# Designing a minibinder for acyl carrier protein

A histidine flanked by a glutamate and an aspartate marks this site on an acyl carrier protein from Enterobacterales. Nearby, a helix mixes acidic and hydrophobic side chains. The binder is a helical protein of 72 residues.

Target sequence: MVDKIEARIFELVAPYNGRSWLTFKKPILTGDSSLNHTMKMDEQEAMDLLDEIFTEFHLEHDALDFSTYFPGSKTQSKPLTINMLIESAKAGRWLY

Starting binder: SQLEKEIAKLEKKIETTEKKAKDLKEEMKKEGNPSDQSRSRFGWLIMTLQILRRILKDKKEELEELRKKANQ

Computed backbone of the complex, before any changes:
Amino acid sequence: MVDKIEARIFELVAPYNGRSWLTFKKPILTGDSSLNHTMKMDEQEAMDLLDEIFTEFHLEHDALDFSTYFPGSKTQSKPLTINMLIESAKAGRWLY
Amino acid sequence: SQLEKEIAKLEKKIETTEKKAKDLKEEMKKEGNPSDQSRSRFGWLIMTLQILRRILKDKKEELEELRKKANQ
């Protein structure tokens, strides 16, 4: 059973699924799916989506260090998963 | 031509993001005591613009190099 916060976050994420030519087939999204590794969202898409989610759930944007997940070239990035978004939205603050 | 399309999309995105930042700043002025969330989002929009402008600069330099090669 999917709660309201979880369902809303999947709703907000869904339009970005399958927008990358690098992902030939549309992946099935789960809480373990990541914006940067599974969905391979570019920085532009990720900044838009994060702005939407953080605004709707009243999270503070500066609590998320964007370069941790989208560092540009040569730096290993941590995955930014849908579960991280769900748990932070439930908590009312960025947890990671 | 594909690079030109990417540049045009990016220019529109920058314009849209600039409008979002401008509108938020106007709202914050009206509030007199803007919330921490409004201030945080404004910072995010400014960071977004910095990133987009950097990407745009790189793409314009790539286009210029391609045009130079086409004229040789």

All structures and binding changes here are computed from modelled interfaces, not measured. Each variant alters the binder and is compared with the incumbent, the best design so far.

## K25L

Evaluate K25L: better binder, worse binder, or equivalent?

Prediction: Roughly equivalent. Binder position 25, in the first helix, makes no lasting contact with the target as lysine or leucine, which probably explains why losing its charge matters little. K25 stays.

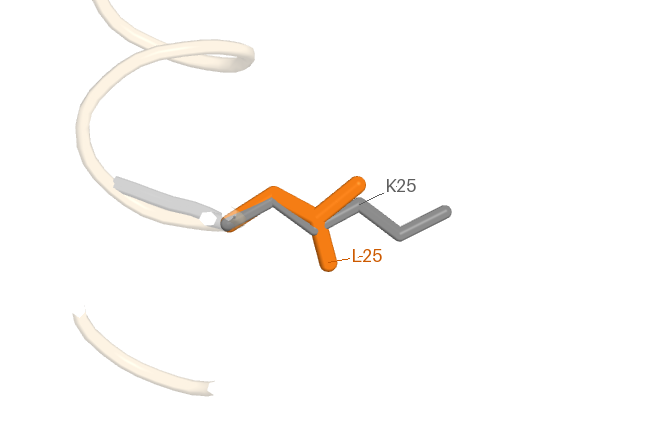
K25L, with the old side chain gray and the new one orange; target residues, blue in these close-ups, are too distant to appear. These views use one predicted model apiece and draw its polar contacts as dashes; only those that persist from model to model count as bonds in the text.

## R41K and M47Y

Is binding to the target worse or better with R41K and M47Y?

Prediction: Much worse. In the binder's second helix, R41 forms a salt bridge with target D51, hydrogen-bonds to T55 and rests against H61, while binder M47 meets target F66. The variant has no reliable docked structure. Lysine lacks arginine's flat hydrogen-bonding group and tyrosine is bulkier than methionine, so either could be responsible. Both are dropped.

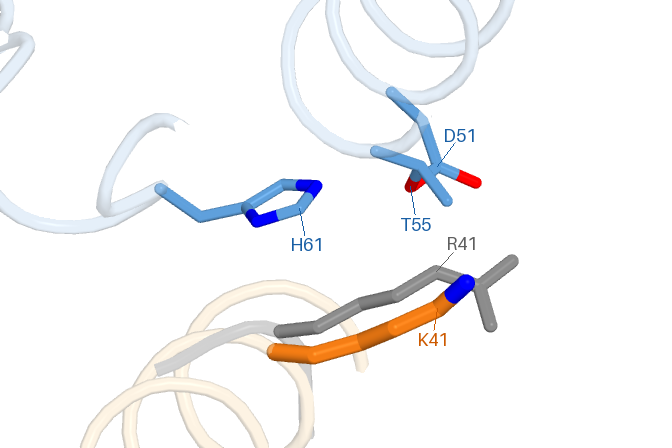
R41K beside target D51, T55 and H61.

## I55L

How would you characterise the impact of I55L on the bound state?

Prediction: The bound state is essentially unaltered. Binder I55, in the second helix, grazes target E43, and leucine grazes E43 and Q44. Such light contact seems indifferent to where the side chain branches. I55 stays.

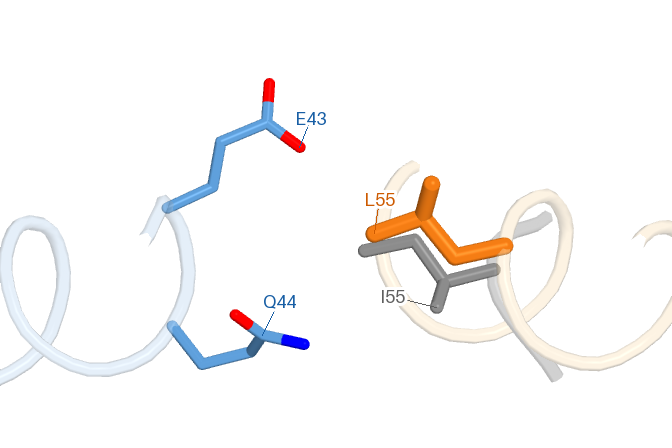
I55L near target E43 and Q44.

## S40E

Statement: S40E would impair recognition of the target. True?

Prediction: True, recognition would be severely impaired. Binder S40, in the second helix, nestles against target E60 and hydrogen-bonds to the backbone of H61 and D62 and to the D62 side chain. With glutamate, no convincing complex emerges. It is probably too large, and its charge may also repel the neighbouring acids. S40 stays.

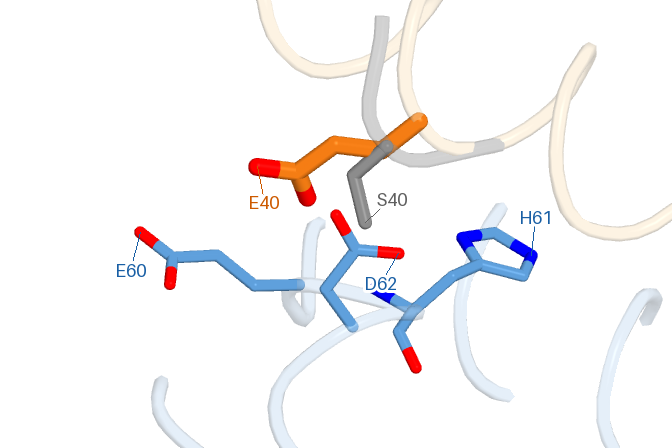
S40E beside target E60, H61 and D62.

## S40V

Does S40V leave binding intact?

Prediction: No, it greatly impairs binding. Uncharged valine also leaves the binder without a dependable placement, so repulsion cannot be the whole explanation at this position. Both replacements are larger than serine and lack its hydroxyl, suggesting that target H61 and D62 need a small hydrogen-bonding partner. S40 stays.

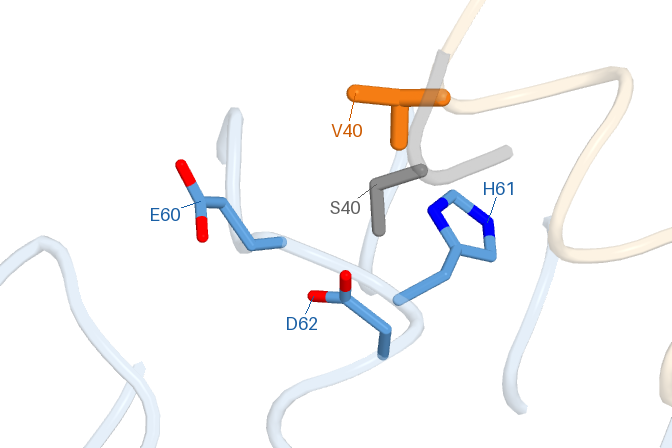
S40V beside target E60, H61 and D62.

## Q37A and R41F

Claim: the variant with Q37A and R41F binds better than the incumbent. Agree or disagree?

Prediction: Disagree; it binds worse. Binder Q37, in the second helix, touches target H58 and hydrogen-bonds to its backbone and side chain, whereas alanine makes no steady contact. F41 still meets target H61 but cannot make arginine's bonds to D51 and T55.

Binder L52 gains contact with target M47, but binder W44 loses L64, F66 and its hydrogen bond to the target M47 backbone. The blame cannot be divided between the changes, and neither is kept.

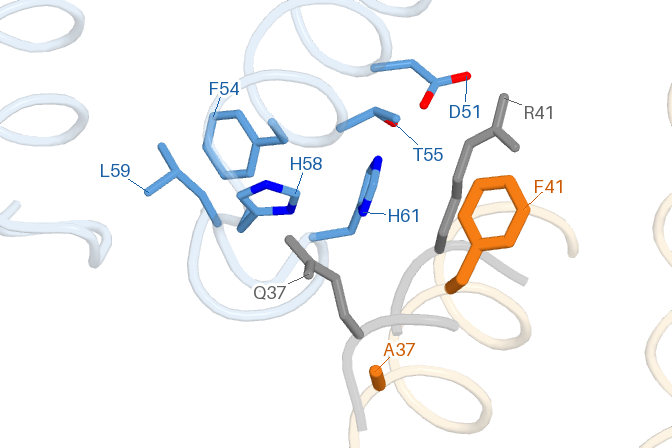
Q37A and R41F near target D51, T55, H58 and H61.

## L45K

Evaluate L45K: better binder, worse binder, or equivalent?

Prediction: A far worse binder. Binder L45, in the second helix, only brushes target D51. Lysine might seem a natural partner for that acid, yet the variant finds no trustworthy binding arrangement. The contacts do not explain this; perhaps leucine supports the binder's own fold. L45 stays.

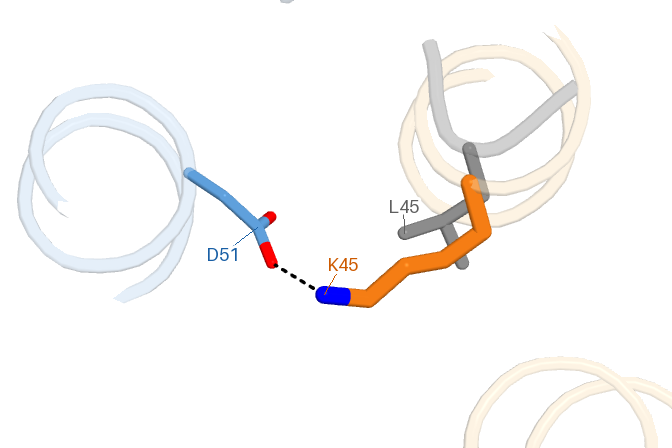
L45K near target D51.

## Q37L

Is binding to the target worse or better with Q37L?

Prediction: Better. Leucine gives up glutamine's hydrogen bonds to target H58 but lies along the loop formed by H58, L59 and E60. Exposed hydrogen bonds compete with water, so covering more of the loop with a nonpolar side chain plausibly earns more. This variant becomes the incumbent.

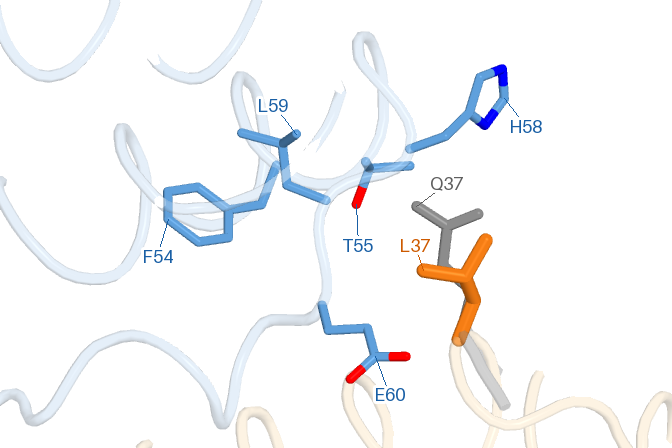
Q37L beside target H58, L59 and E60.

## K13N

How would you characterise the impact of K13N on the bound state?

Prediction: The bound state is stabilised. Binder position 13, in the first helix, trades a salt bridge with target D48 for a hydrogen bond to Q44, and binder L52 gains contact with target M47. The shorter, neutral side chain may let the surfaces settle together more closely. K13N joins Q37L in the incumbent.

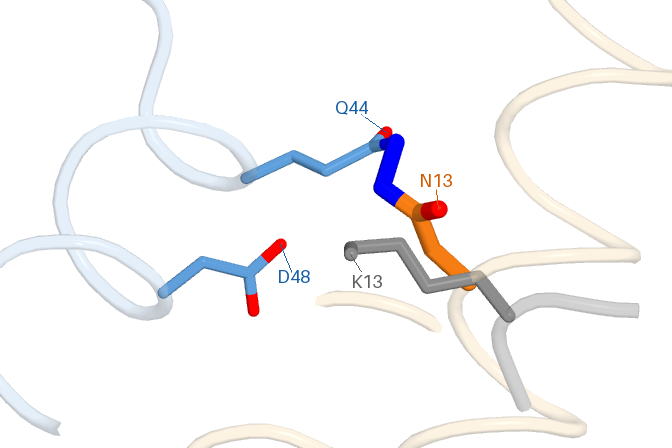
K13N near target Q44 and D48.

## L10F and L37I

Statement: L10F with L37I would impair recognition of the target. True?

Prediction: True, recognition would be badly impaired. Binder position 10, in the first helix, skims target Q44 as either leucine or phenylalanine. I37 keeps target H58 and E60 but loses L59, and binder L52 loses target M47. These modest losses hardly explain so large a drop, though the new ring might disturb the binder's own packing. Neither change is kept.

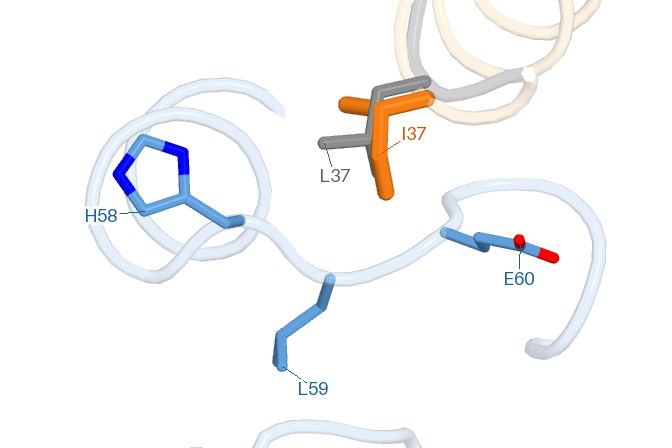
L37I beside target H58, L59 and E60.

## R41F

Does R41F alone leave binding intact?

Prediction: No, it impairs binding sharply. The variant has no credible docked structure. Phenylalanine offers a flat surface to target H61 but has neither a charge for D51 nor a hydrogen-bond donor for T55, which points to arginine's polar bonds as important. Why it fares less badly alongside Q37A in the starting design is unclear. R41 stays.

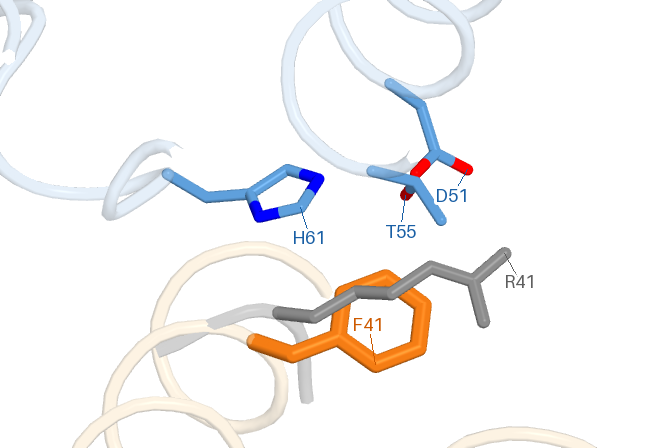
R41F beside target D51, T55 and H61.

## M47E

Claim: the M47E variant is a better binder than the incumbent. Agree or disagree?

Prediction: Disagree; it binds worse. Binder M47 lies against the ring of target F66, while glutamate holds no lasting contact. Binder L52 also loses target M47. A carboxylate prefers water and is probably a poor match for this hydrophobic patch. The methionine stays.

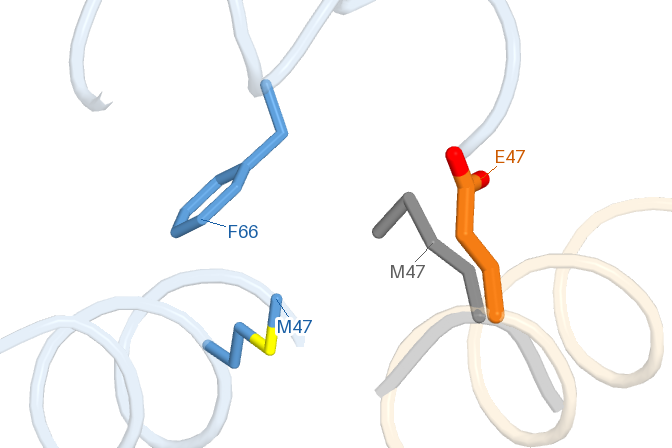
Binder M47E near target M47 and F66.

## I51L and L52K

Evaluate I51L with L52K: better binder, worse binder, or equivalent?

Prediction: Better binder. Both positions lie in the binder's second helix. I51 touches target M47 and F66, whereas L51 turns to E43 and Q44. K52 keeps leucine's contact with target Q44, gives up M47 and adds a salt bridge with D48.

Around them, binder M47 moves from target F66 to target M47, binder I55 settles against Q44, and binder W44 loses L64. The new charge pair and the repacking may both help, but their contributions cannot be separated. Both changes enter the incumbent.

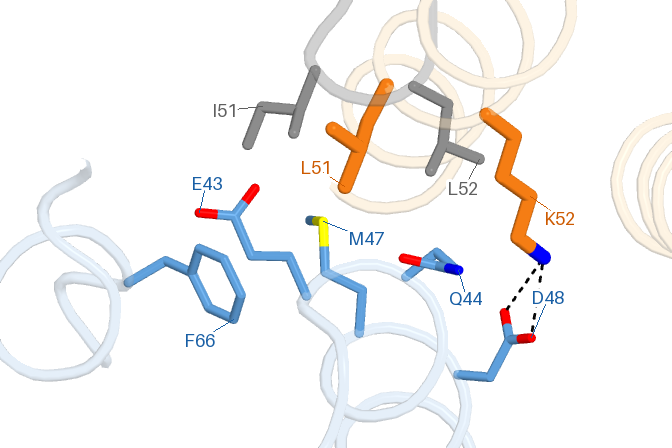
I51L and L52K near target E43, Q44, M47, D48 and F66.

## L37Y and R41I

Is binding to the target worse or better with L37Y and R41I?

Prediction: Far worse. No well-defined complex results. Tyrosine may crowd the target's H58 to E60 loop, and isoleucine cannot reproduce arginine's bonds to target D51 and T55. Given the result with R41F, losing arginine could suffice, so tyrosine's own effect remains unknown. Both changes are dropped.

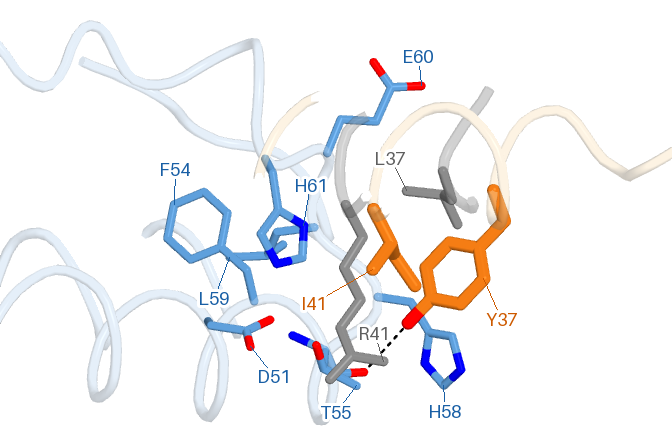
L37Y and R41I near target D51, T55 and H58 to H61.

## L37I

How would you characterise the impact of L37I alone on the bound state?

Prediction: The bound state is about as stable as before. Isoleucine touches target H58, L59 and E60 more lightly than leucine, apparently at little cost. This casts suspicion on L10F in the earlier pairing, although the incumbent has since changed. L37 stays.

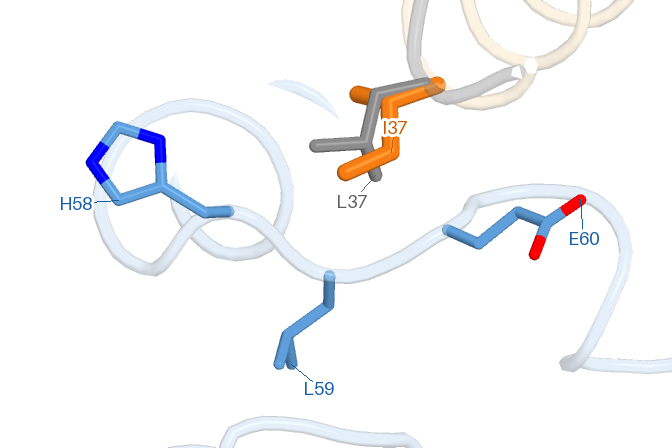
L37I next to target H58, L59 and E60.

## R41M and K52E

Statement: R41M with K52E would impair recognition of the target. True?

Prediction: True, recognition would be greatly impaired. The binder no longer docks convincingly. Methionine is long but has no charge to pair with target D51, and glutamate puts a negative charge where lysine pairs with target D48. Either could be damaging against this acidic helix, and neither is kept.

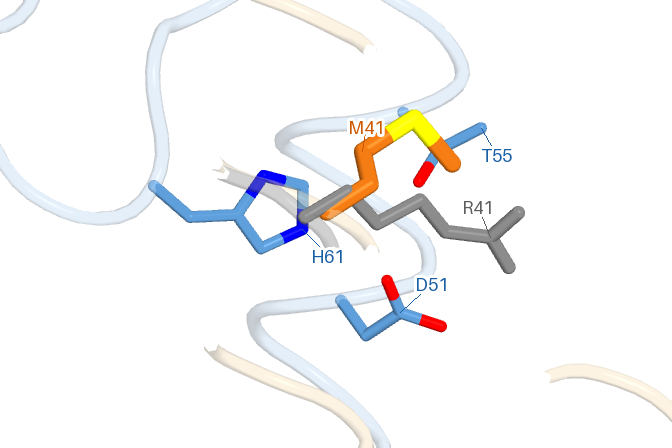
R41M, laid onto the earlier design's pose, beside target D51, T55 and H61.

## R41H and K52L

Do R41H and K52L leave binding intact?

Prediction: No, they impair binding heavily. Binder H41 touches target H61 and hydrogen-bonds to D51, but the salt bridge and the T55 contacts disappear. L52 keeps target Q44 without the bridge to D48, and binder L51 and I55 both lose Q44.

Binder K9 gains a salt bridge with target E45, N13 packs against Q44, and W44 meets D51. These additions apparently cannot replace what is lost. Both changes are dropped.

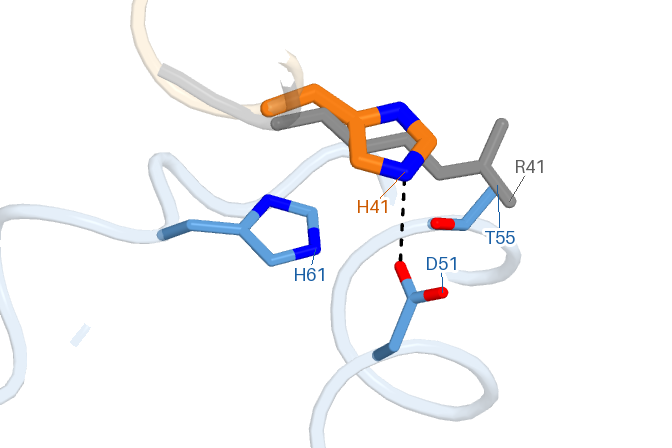
R41H beside target D51, T55 and H61.

## D36N and W44S

Claim: the variant with D36N and W44S binds better than the incumbent. Agree or disagree?

Prediction: Disagree; it binds far worse. In the binder's second helix, D36 sits near the like-charged target E60, while W44 spans target M47, L50, H61 and F66 and hydrogen-bonds to the M47 backbone. The variant has no reliable bound position. Asparagine should ease repulsion, making the loss of tryptophan's large ring the likelier cause, though neither change is tested alone. Neither is kept.

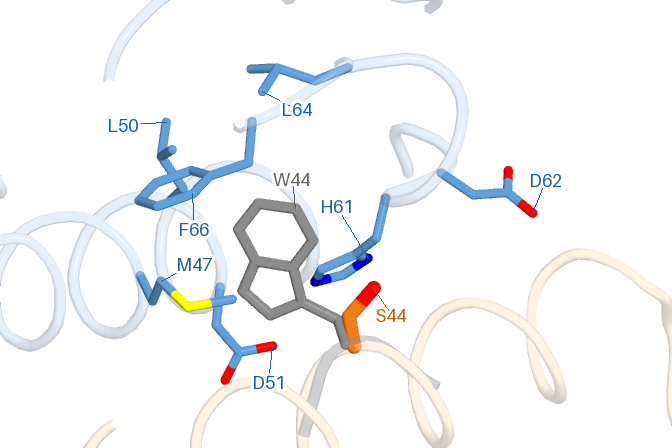
W44S, laid onto the earlier design's pose, near target M47, L50, H61 and F66.

## What the predictions favor

The best design carries K13N, Q37L, I51L and L52K. It is predicted to bind far better than the start, with a confidently modelled interface.

Final binder: SQLEKEIAKLEKNIETTEKKAKDLKEEMKKEGNPSDLSRSRFGWLIMTLQLKRRILKDKKEELEELRKKANQ

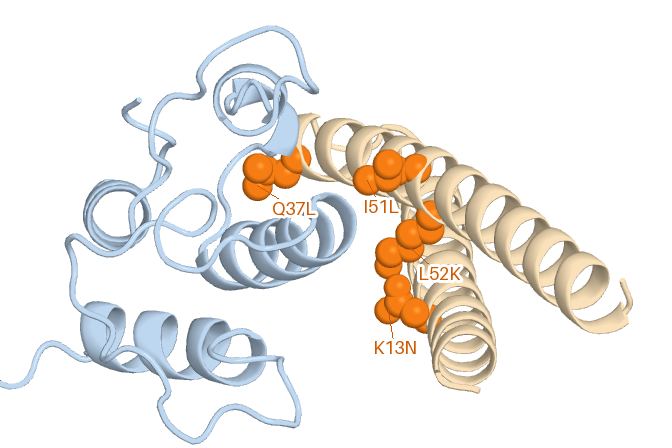
The final complex, with the target pale blue, the binder pale orange and side chains that differ from the start as orange spheres.

The predictions favor an interface carried by the binder's second helix. Position 40 wants a small hydroxyl for target H61 and D62. Position 41 wants arginine, which reaches D51, T55 and H61 together; every variant replacing it is predicted to bind worse. Tryptophan at 44 covers the target's hydrophobic patch and appears central.

Around that core, leucine or isoleucine at binder position 37 suits the target's H58 to E60 loop, and methionine at 47 suits the nonpolar surface. Leucine at 51 and lysine at 52 are favored as a pair, facing target E43, Q44 and D48. In the first helix, asparagine is preferred to lysine at 13 and hydrogen-bonds to target D48 in the final model, where binder K20 also pairs with D51.

The computed results argue against larger residues at binder position 40, glutamate at 47 and lysine at 45, and less certainly against shrinking W44 or placing phenylalanine at 10. Positive charge appears useful against this acidic target only where it also fits the local shape.